# A minibinder interface with a Massilia SmpA/OmlA lipoprotein

The target is a SmpA/OmlA domain-containing lipoprotein from Massilia: MRTPAVLVLTILFLQGCTQRSVEEQSRAFGNDEFTPKAWAAADRLGRGRMLASFLRQHPVKELSADQVRALLGQSTGYADYDENLAYFVGPSNVESEYGKGYLLIFVTDKKTGRIQQLRLVPSVEE

The starting design is a minibinder of 65 residues: MKIIVREDEDRVLYLQHVPLEERDAAAEELAALAKRDLGVDRVEVRIRPNDEGDTAQVQVLVLLQ

Modelled complex:
Amino acid sequence: MRTPAVLVLTILFLQGCTQRSVEEQSRAFGNDEFTPKAWAAADRLGRGRMLASFLRQHPVKELSADQVRALLGQSTGYADYDENLAYFVGPSNVESEYGKGYLLIFVTDKKTGRIQQLRLVPSVEE
Amino acid sequence: MKIIVREDEDRVLYLQHVPLEERDAAAEELAALAKRDLGVDRVEVRIRPNDEGDTAQVQVLVLLQ
Repeated sequence: MRTPAVLVLTILFLQGCTQRSVEEQSRAFGNDEFTPKAWAAADRLGRGRMLASFLRQHPVKELSADQVRALLGQSTGYADYDENLAYFVGPSNVESEYGKGYLLIFVTDKKTGRIQQLRLVPSVEE
Repeated sequence: MKIIVREDEDRVLYLQHVPLEERDAAAEELAALAKRDLGVDRVEVRIRPNDEGDTAQVQVLVLLQ
């Protein structure tokens, strides 16, 4: 029996933390202080610069779609379903299934209005 | 552009990002694909042009049940 040792070694390497959070990725856009007033006045590049600060001030797990809308205003993009909120942030020199530019997506539970997931599409490349 | 499929417990979404001039053909083809895959006669189709007007997202939504 020659195969069990190889499988054990493979399992040990699966514990790496290779996925970067949206907050970690957003630091590539800048580190300006978020305020709702500054965000409302900013273009997508300015919004990108404030995104890391927003996520630190407002943990996504504590947010509803209504709270996101109160803080960030009306969506500037669209992702998948009407109940989601989506905002263009950062540079426009990338493309994804949602079109040109980075799209910040708040995936919203249709029944409760709570945020289920935060996505940044496409991912920021290092 | 690649076809993306998203599914949750009560709906399936097919989406494809295409050049604007291809939006109608892509919508027809994506709707046909969704009907065939899911065995349904009707689907909801939306076409969302981008702000710059050079591409569009084609969306086909199927409500399960």

The site consists mainly of two target loops rich in acidic and aromatic residues. One carries Tyr78, Asp80, Tyr81, Asp82 and Glu83, and the other Glu95, Glu97 and Tyr98. The binder meets them with four strands, on which Arg6, Arg11, Arg46 and Arg48 form salt bridges. All structures and binding effects described here are computed, not measured.

## The strands facing the acidic loops

The first variant, arginine 11 to methionine with leucine 15 to phenylalanine, is predicted to be strongly affinity-reducing. In the starting design, binder Arg11 lies against target Tyr81 and pairs with Glu83, while binder Leu15 rests on target Glu97. The variant has no reliable placement, possibly because the salt bridge is lost, although the two mutations are not separated here.

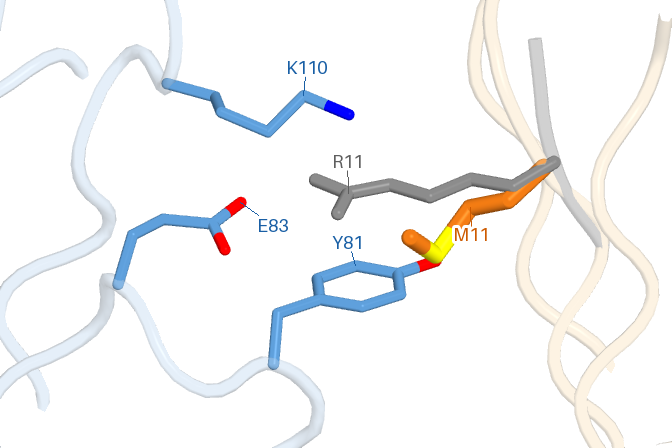
Arginine 11 to methionine, with the old side chain gray, the new one orange, and target Tyr81, Glu83 and Lys110 blue. Throughout, dashed lines are the polar contacts of just the one model drawn; some don't hold up in repeat predictions, and the text doesn't count them.

Arginine 48 to phenylalanine with glutamate 52 to serine is modelled as highly unfavorable. Binder Arg48 contacts target Tyr78 and pairs with Asp82, whereas binder Glu52 only grazes target Lys100. No dependable complex emerges, and the loss of the arginine's charge is the likelier cause.

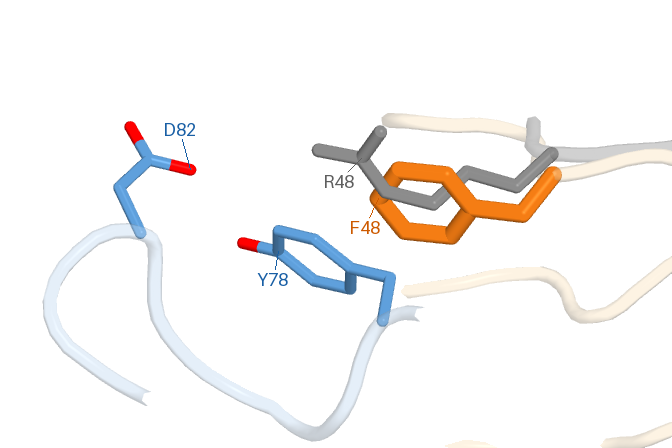
Arginine 48 to phenylalanine, beside target Tyr78 and Asp82.

Glutamine 59 to arginine is expected to weaken binding. The glutamine leans on target Tyr78; the arginine instead forms a hydrogen bond to the backbone of target Asp80 and a salt bridge with Asp82. These apparently suitable contacts do not explain the decline, and the starting design remains the current lead.

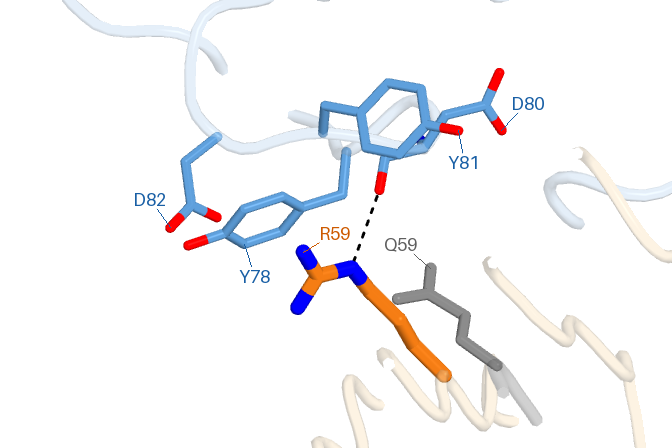
Glutamine 59 to arginine, with target Tyr78, Asp80, Tyr81 and Asp82.

## The second strand and its neighbors

With leucine 15 to phenylalanine and histidine 17 to methionine, predicted binding is enhanced. Binder Phe15 keeps the contact with target Glu97 and adds Tyr98. Binder Met17 gives up the histidine's hydrogen bond to target Glu95 and its contact with Glu97, and lies against Tyr98 and Gly99. Elsewhere, binder Asp51 gains a salt bridge with target Arg44. Nonpolar packing around the tyrosine ring plausibly helps, though neither mutation can be credited alone. Both enter the current lead.

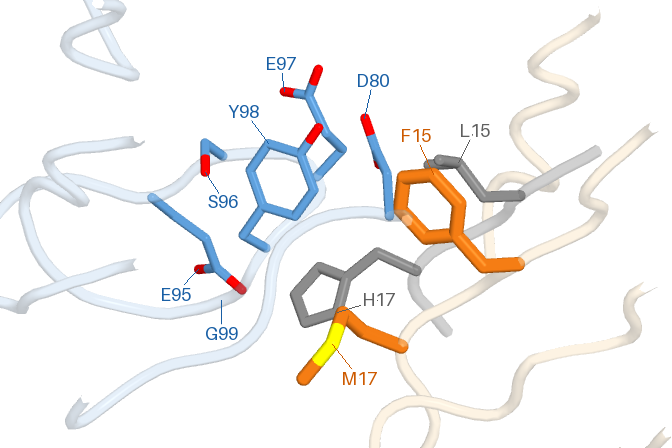
Leucine 15 to phenylalanine and histidine 17 to methionine, with target Asp80 and Glu95 through Gly99.

Glutamate 9 to methionine with leucine 13 to asparagine, compared with the current lead, produces far looser computed binding. Binder Glu9 pairs with target Lys111, and binder Leu13 covers target Asp80 and Tyr81. The variant cannot be positioned with confidence, which may reflect the missing charge, a polar amide replacing a hydrophobic contact, or both.

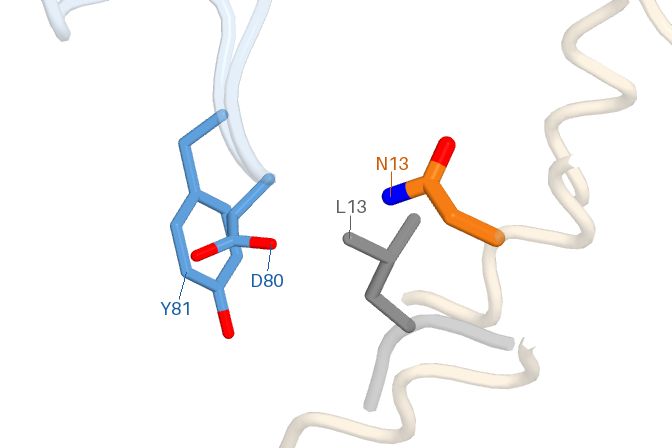
Leucine 13 to asparagine, beside target Asp80 and Tyr81.

The variant combining leucine 13 to isoleucine and arginine 48 to proline is predicted to be strongly affinity-reducing. Binder Ile13 retains target Tyr81 but loses Asp80, and binder Pro48 retains target Tyr78 but loses the Asp82 salt bridge. The hydrogen bond from binder Arg6 to target Tyr98 also disappears. Proline, which lacks a backbone amide hydrogen, may additionally disturb the third strand.

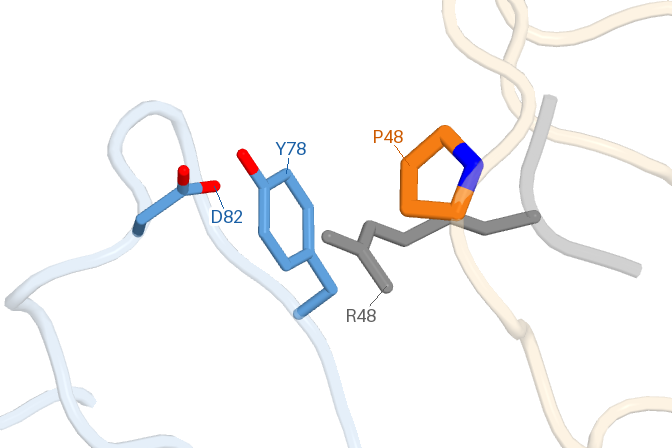
Arginine 48 to proline, beside target Tyr78 and Asp82.

Arginine 11 to glutamine with phenylalanine 15 to valine is computed to be highly unfavorable. No trustworthy bound arrangement is found. Glutamine cannot reproduce the salt bridge to target Glu83, and valine may be too short to span target Glu97 and Tyr98.

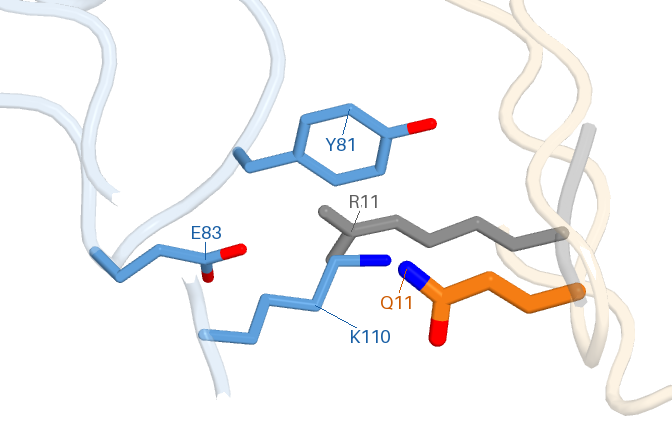
Arginine 11 to glutamine, with target Tyr81, Glu83 and Lys110.

Phenylalanine 15 to glutamate is expected to weaken binding greatly. This mutation alone leaves the binder's placement uncertain. It removes the ring lying against target Glu97 and Tyr98 and introduces a carboxylate, which this acidic surface probably repels.

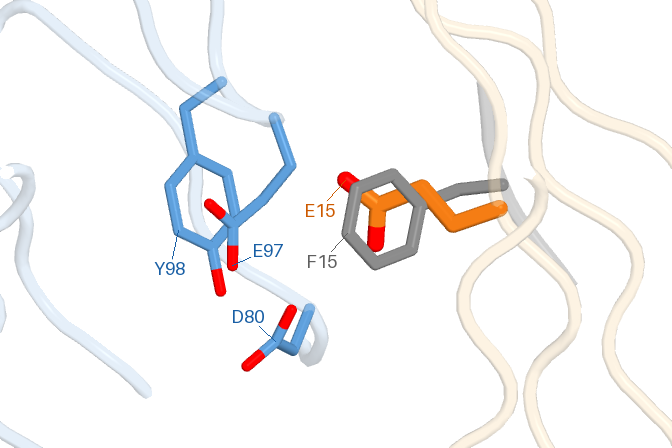
Phenylalanine 15 to glutamate, with target Asp80, Glu97 and Tyr98.

With glutamate 7 to aspartate and arginine 46 to tryptophan, modelled binding is sharply diminished. Binder Glu7 only brushes target Tyr81, whereas binder Arg46 pairs with target Asp82. The variant yields no convincing complex, more plausibly because a bulky neutral ring replaces the arginine than because the acid is shortened.

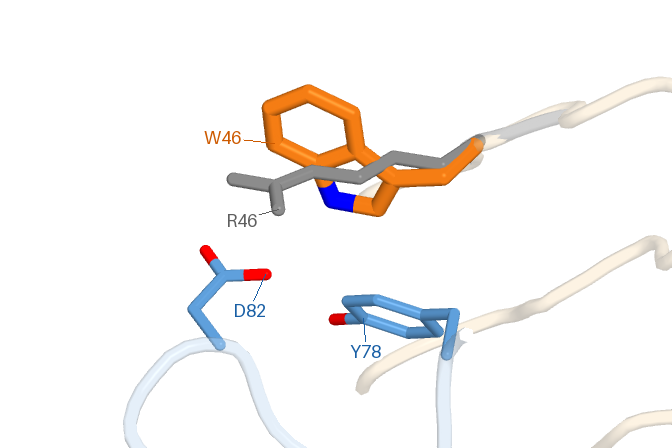
Arginine 46 to tryptophan, beside target Tyr78 and Asp82.

Arginine 11 to histidine, compared with the current lead, produces far looser predicted binding. The binder again lacks a reliable position, now through a change at residue 11 alone. Histidine is shorter and mostly neutral, suggesting that contact with target Tyr81 and Glu83 needs arginine's reach and charge, despite the nearby positive charge of target Lys110.

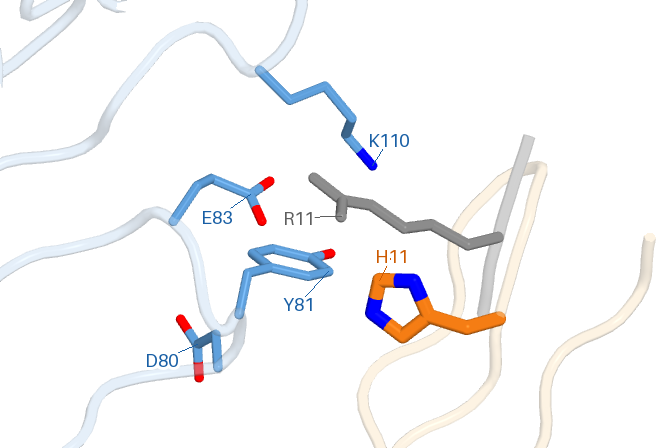
Arginine 11 to histidine, with target Asp80, Tyr81, Glu83 and Lys110.

## The loop after the third strand and the adjoining sheet

The variant carrying isoleucine 4 to valine and glutamate 52 to leucine is predicted to be affinity-enhancing. Binder Val4 preserves the contact with target Glu97. Binder Leu52 settles against target Arg44, whereas the glutamate scarcely reached target Lys100. Leucine may suit the aliphatic stretch of the arginine, although its contribution is not isolated. Both mutations join the current lead.

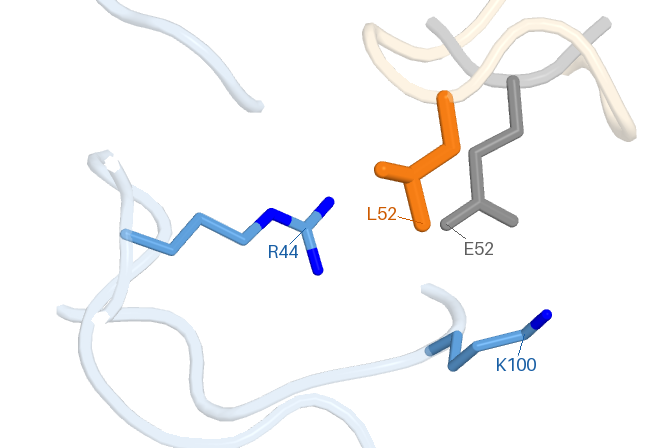
Glutamate 52 to leucine, with target Arg44 and Lys100.

Aspartate 8 to tryptophan with aspartate 51 to tryptophan is modelled as highly unfavorable. Binder Asp8 has only marginal contact with target Tyr81, but binder Asp51 pairs with target Arg44. Losing that pair, or having to accommodate two large rings, could explain why no well-defined complex results.

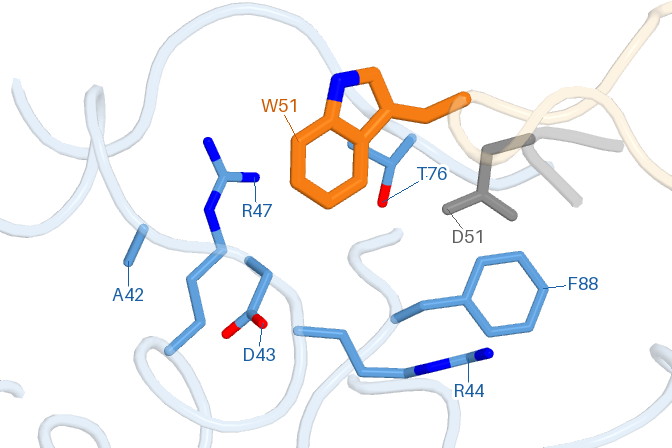
Aspartate 51 to tryptophan, with target residues including Arg44, Thr76 and Phe88.

Leucine 13 to alanine with leucine 52 to methionine is expected to weaken binding. Binder Met52 keeps target Arg44 and adds Phe88, but binder Ala13 no longer reaches target Asp80. Binder Arg6 also loses its bonds to target Glu97 and Tyr98. Leu13 may therefore help organize its neighbors, though the methionine could share responsibility.

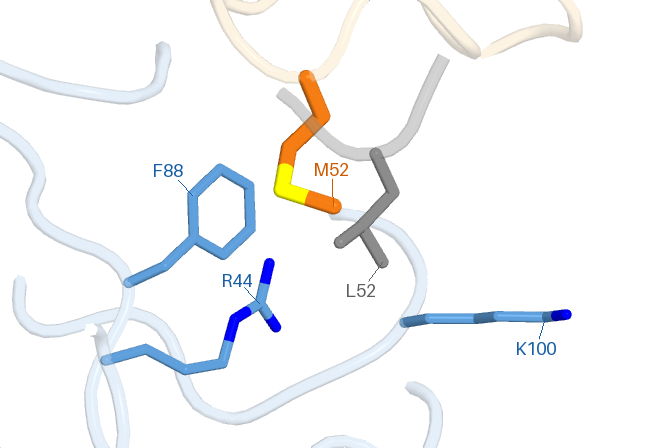
Leucine 52 to methionine, with target Arg44, Phe88 and Lys100.

With arginine 6 to methionine and aspartate 8 to glutamate, computed binding is greatly diminished. Binder Met6 still touches target Asp80 but forfeits the salt bridges to Asp80 and Glu97 and the hydrogen bond to Tyr98. Closer contact between binder Glu8 and target Tyr81 apparently does not compensate.

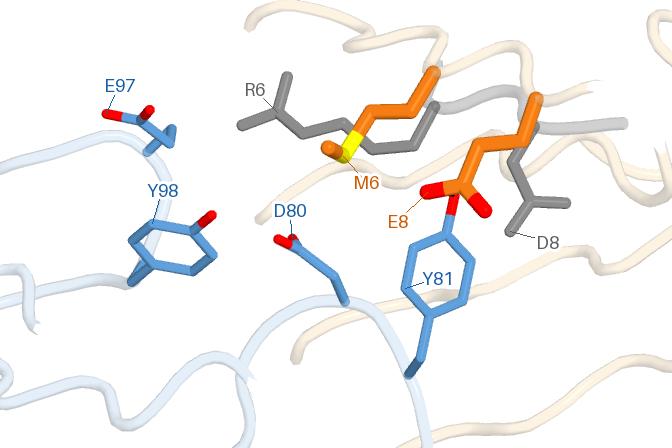
Arginine 6 to methionine and aspartate 8 to glutamate, with target Asp80, Tyr81, Glu97 and Tyr98.

Arginine 11 to valine with methionine 17 to histidine, compared with the current lead, produces far looser predicted binding. The mutations remove the partner of target Glu83 and the methionine lying on target Tyr98 and Gly99, leaving the bound geometry unresolved. Because the starting design accommodates His17, the loss of Arg11 is the more probable cause.

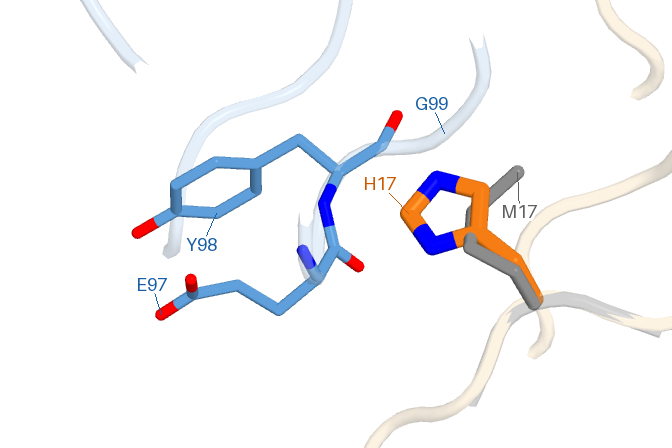
Methionine 17 to histidine, beside target Glu97, Tyr98 and Gly99.

The variant threonine 55 to glutamate is predicted to be strongly affinity-enhancing. The threonine has no persistent target contact, whereas binder Glu55 lies along target Lys100 and forms a hydrogen bond to its backbone. Binder Met17 also gains contact with target Tyr78, and binder Arg48 adds contact with target Gly77 and a backbone hydrogen bond to Tyr78. These gains seem to outweigh the like charge of nearby target Glu95 and a lost hydrogen bond from binder Gln57 to target Tyr78. The mutation is retained.

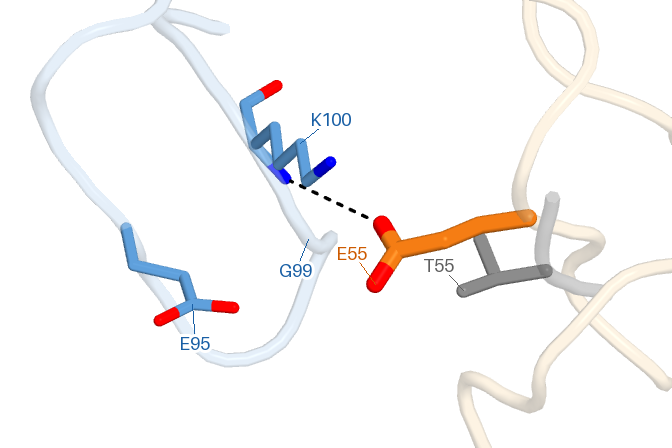
Threonine 55 to glutamate, with target Glu95, Gly99 and Lys100.

## The interface as a whole

The best design carries Val4, Phe15, Met17, Leu52 and Glu55. Its interface is confidently modelled, and its predicted binding is far better than that of the starting design.

Its sequence is: MKIVVREDEDRVLYFQMVPLEERDAAAEELAALAKRDLGVDRVEVRIRPNDLGDEAQVQVLVLLQ

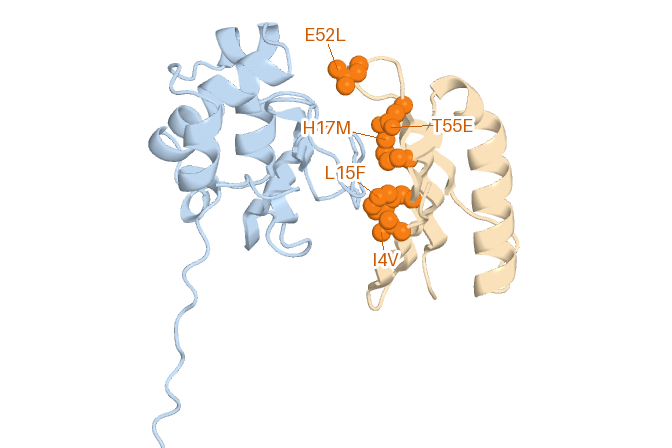
The final complex, with the target pale blue, the binder pale orange, and side chains that differ from the start as orange spheres.

The predictions favor a binder that meets the acidic loops with arginines: Arg6 for target Glu97 and Tyr98, Arg11 for target Tyr81 and Glu83, Arg46 for target Asp82, and Arg48 along target Gly77 and Tyr78. The evidence is firmest for Arg11, the only one mutated alone. Among these charges, the favored side chains are sizeable and nonpolar, with binder Leu13 on target Asp80 and Tyr81, and binder Phe15 and Met17 around target Tyr98. Toward target Arg44 and Lys100, the predictions favor an acid at binder position 51, leucine at 52 and glutamate at 55.

They disfavor an acid at binder position 15 and an extra arginine at 59. On the weaker evidence of paired mutations, they also disfavor small or polar residues at 13, proline at 48, and bulky aromatic rings in place of the charged residues at 46, 48 and 51.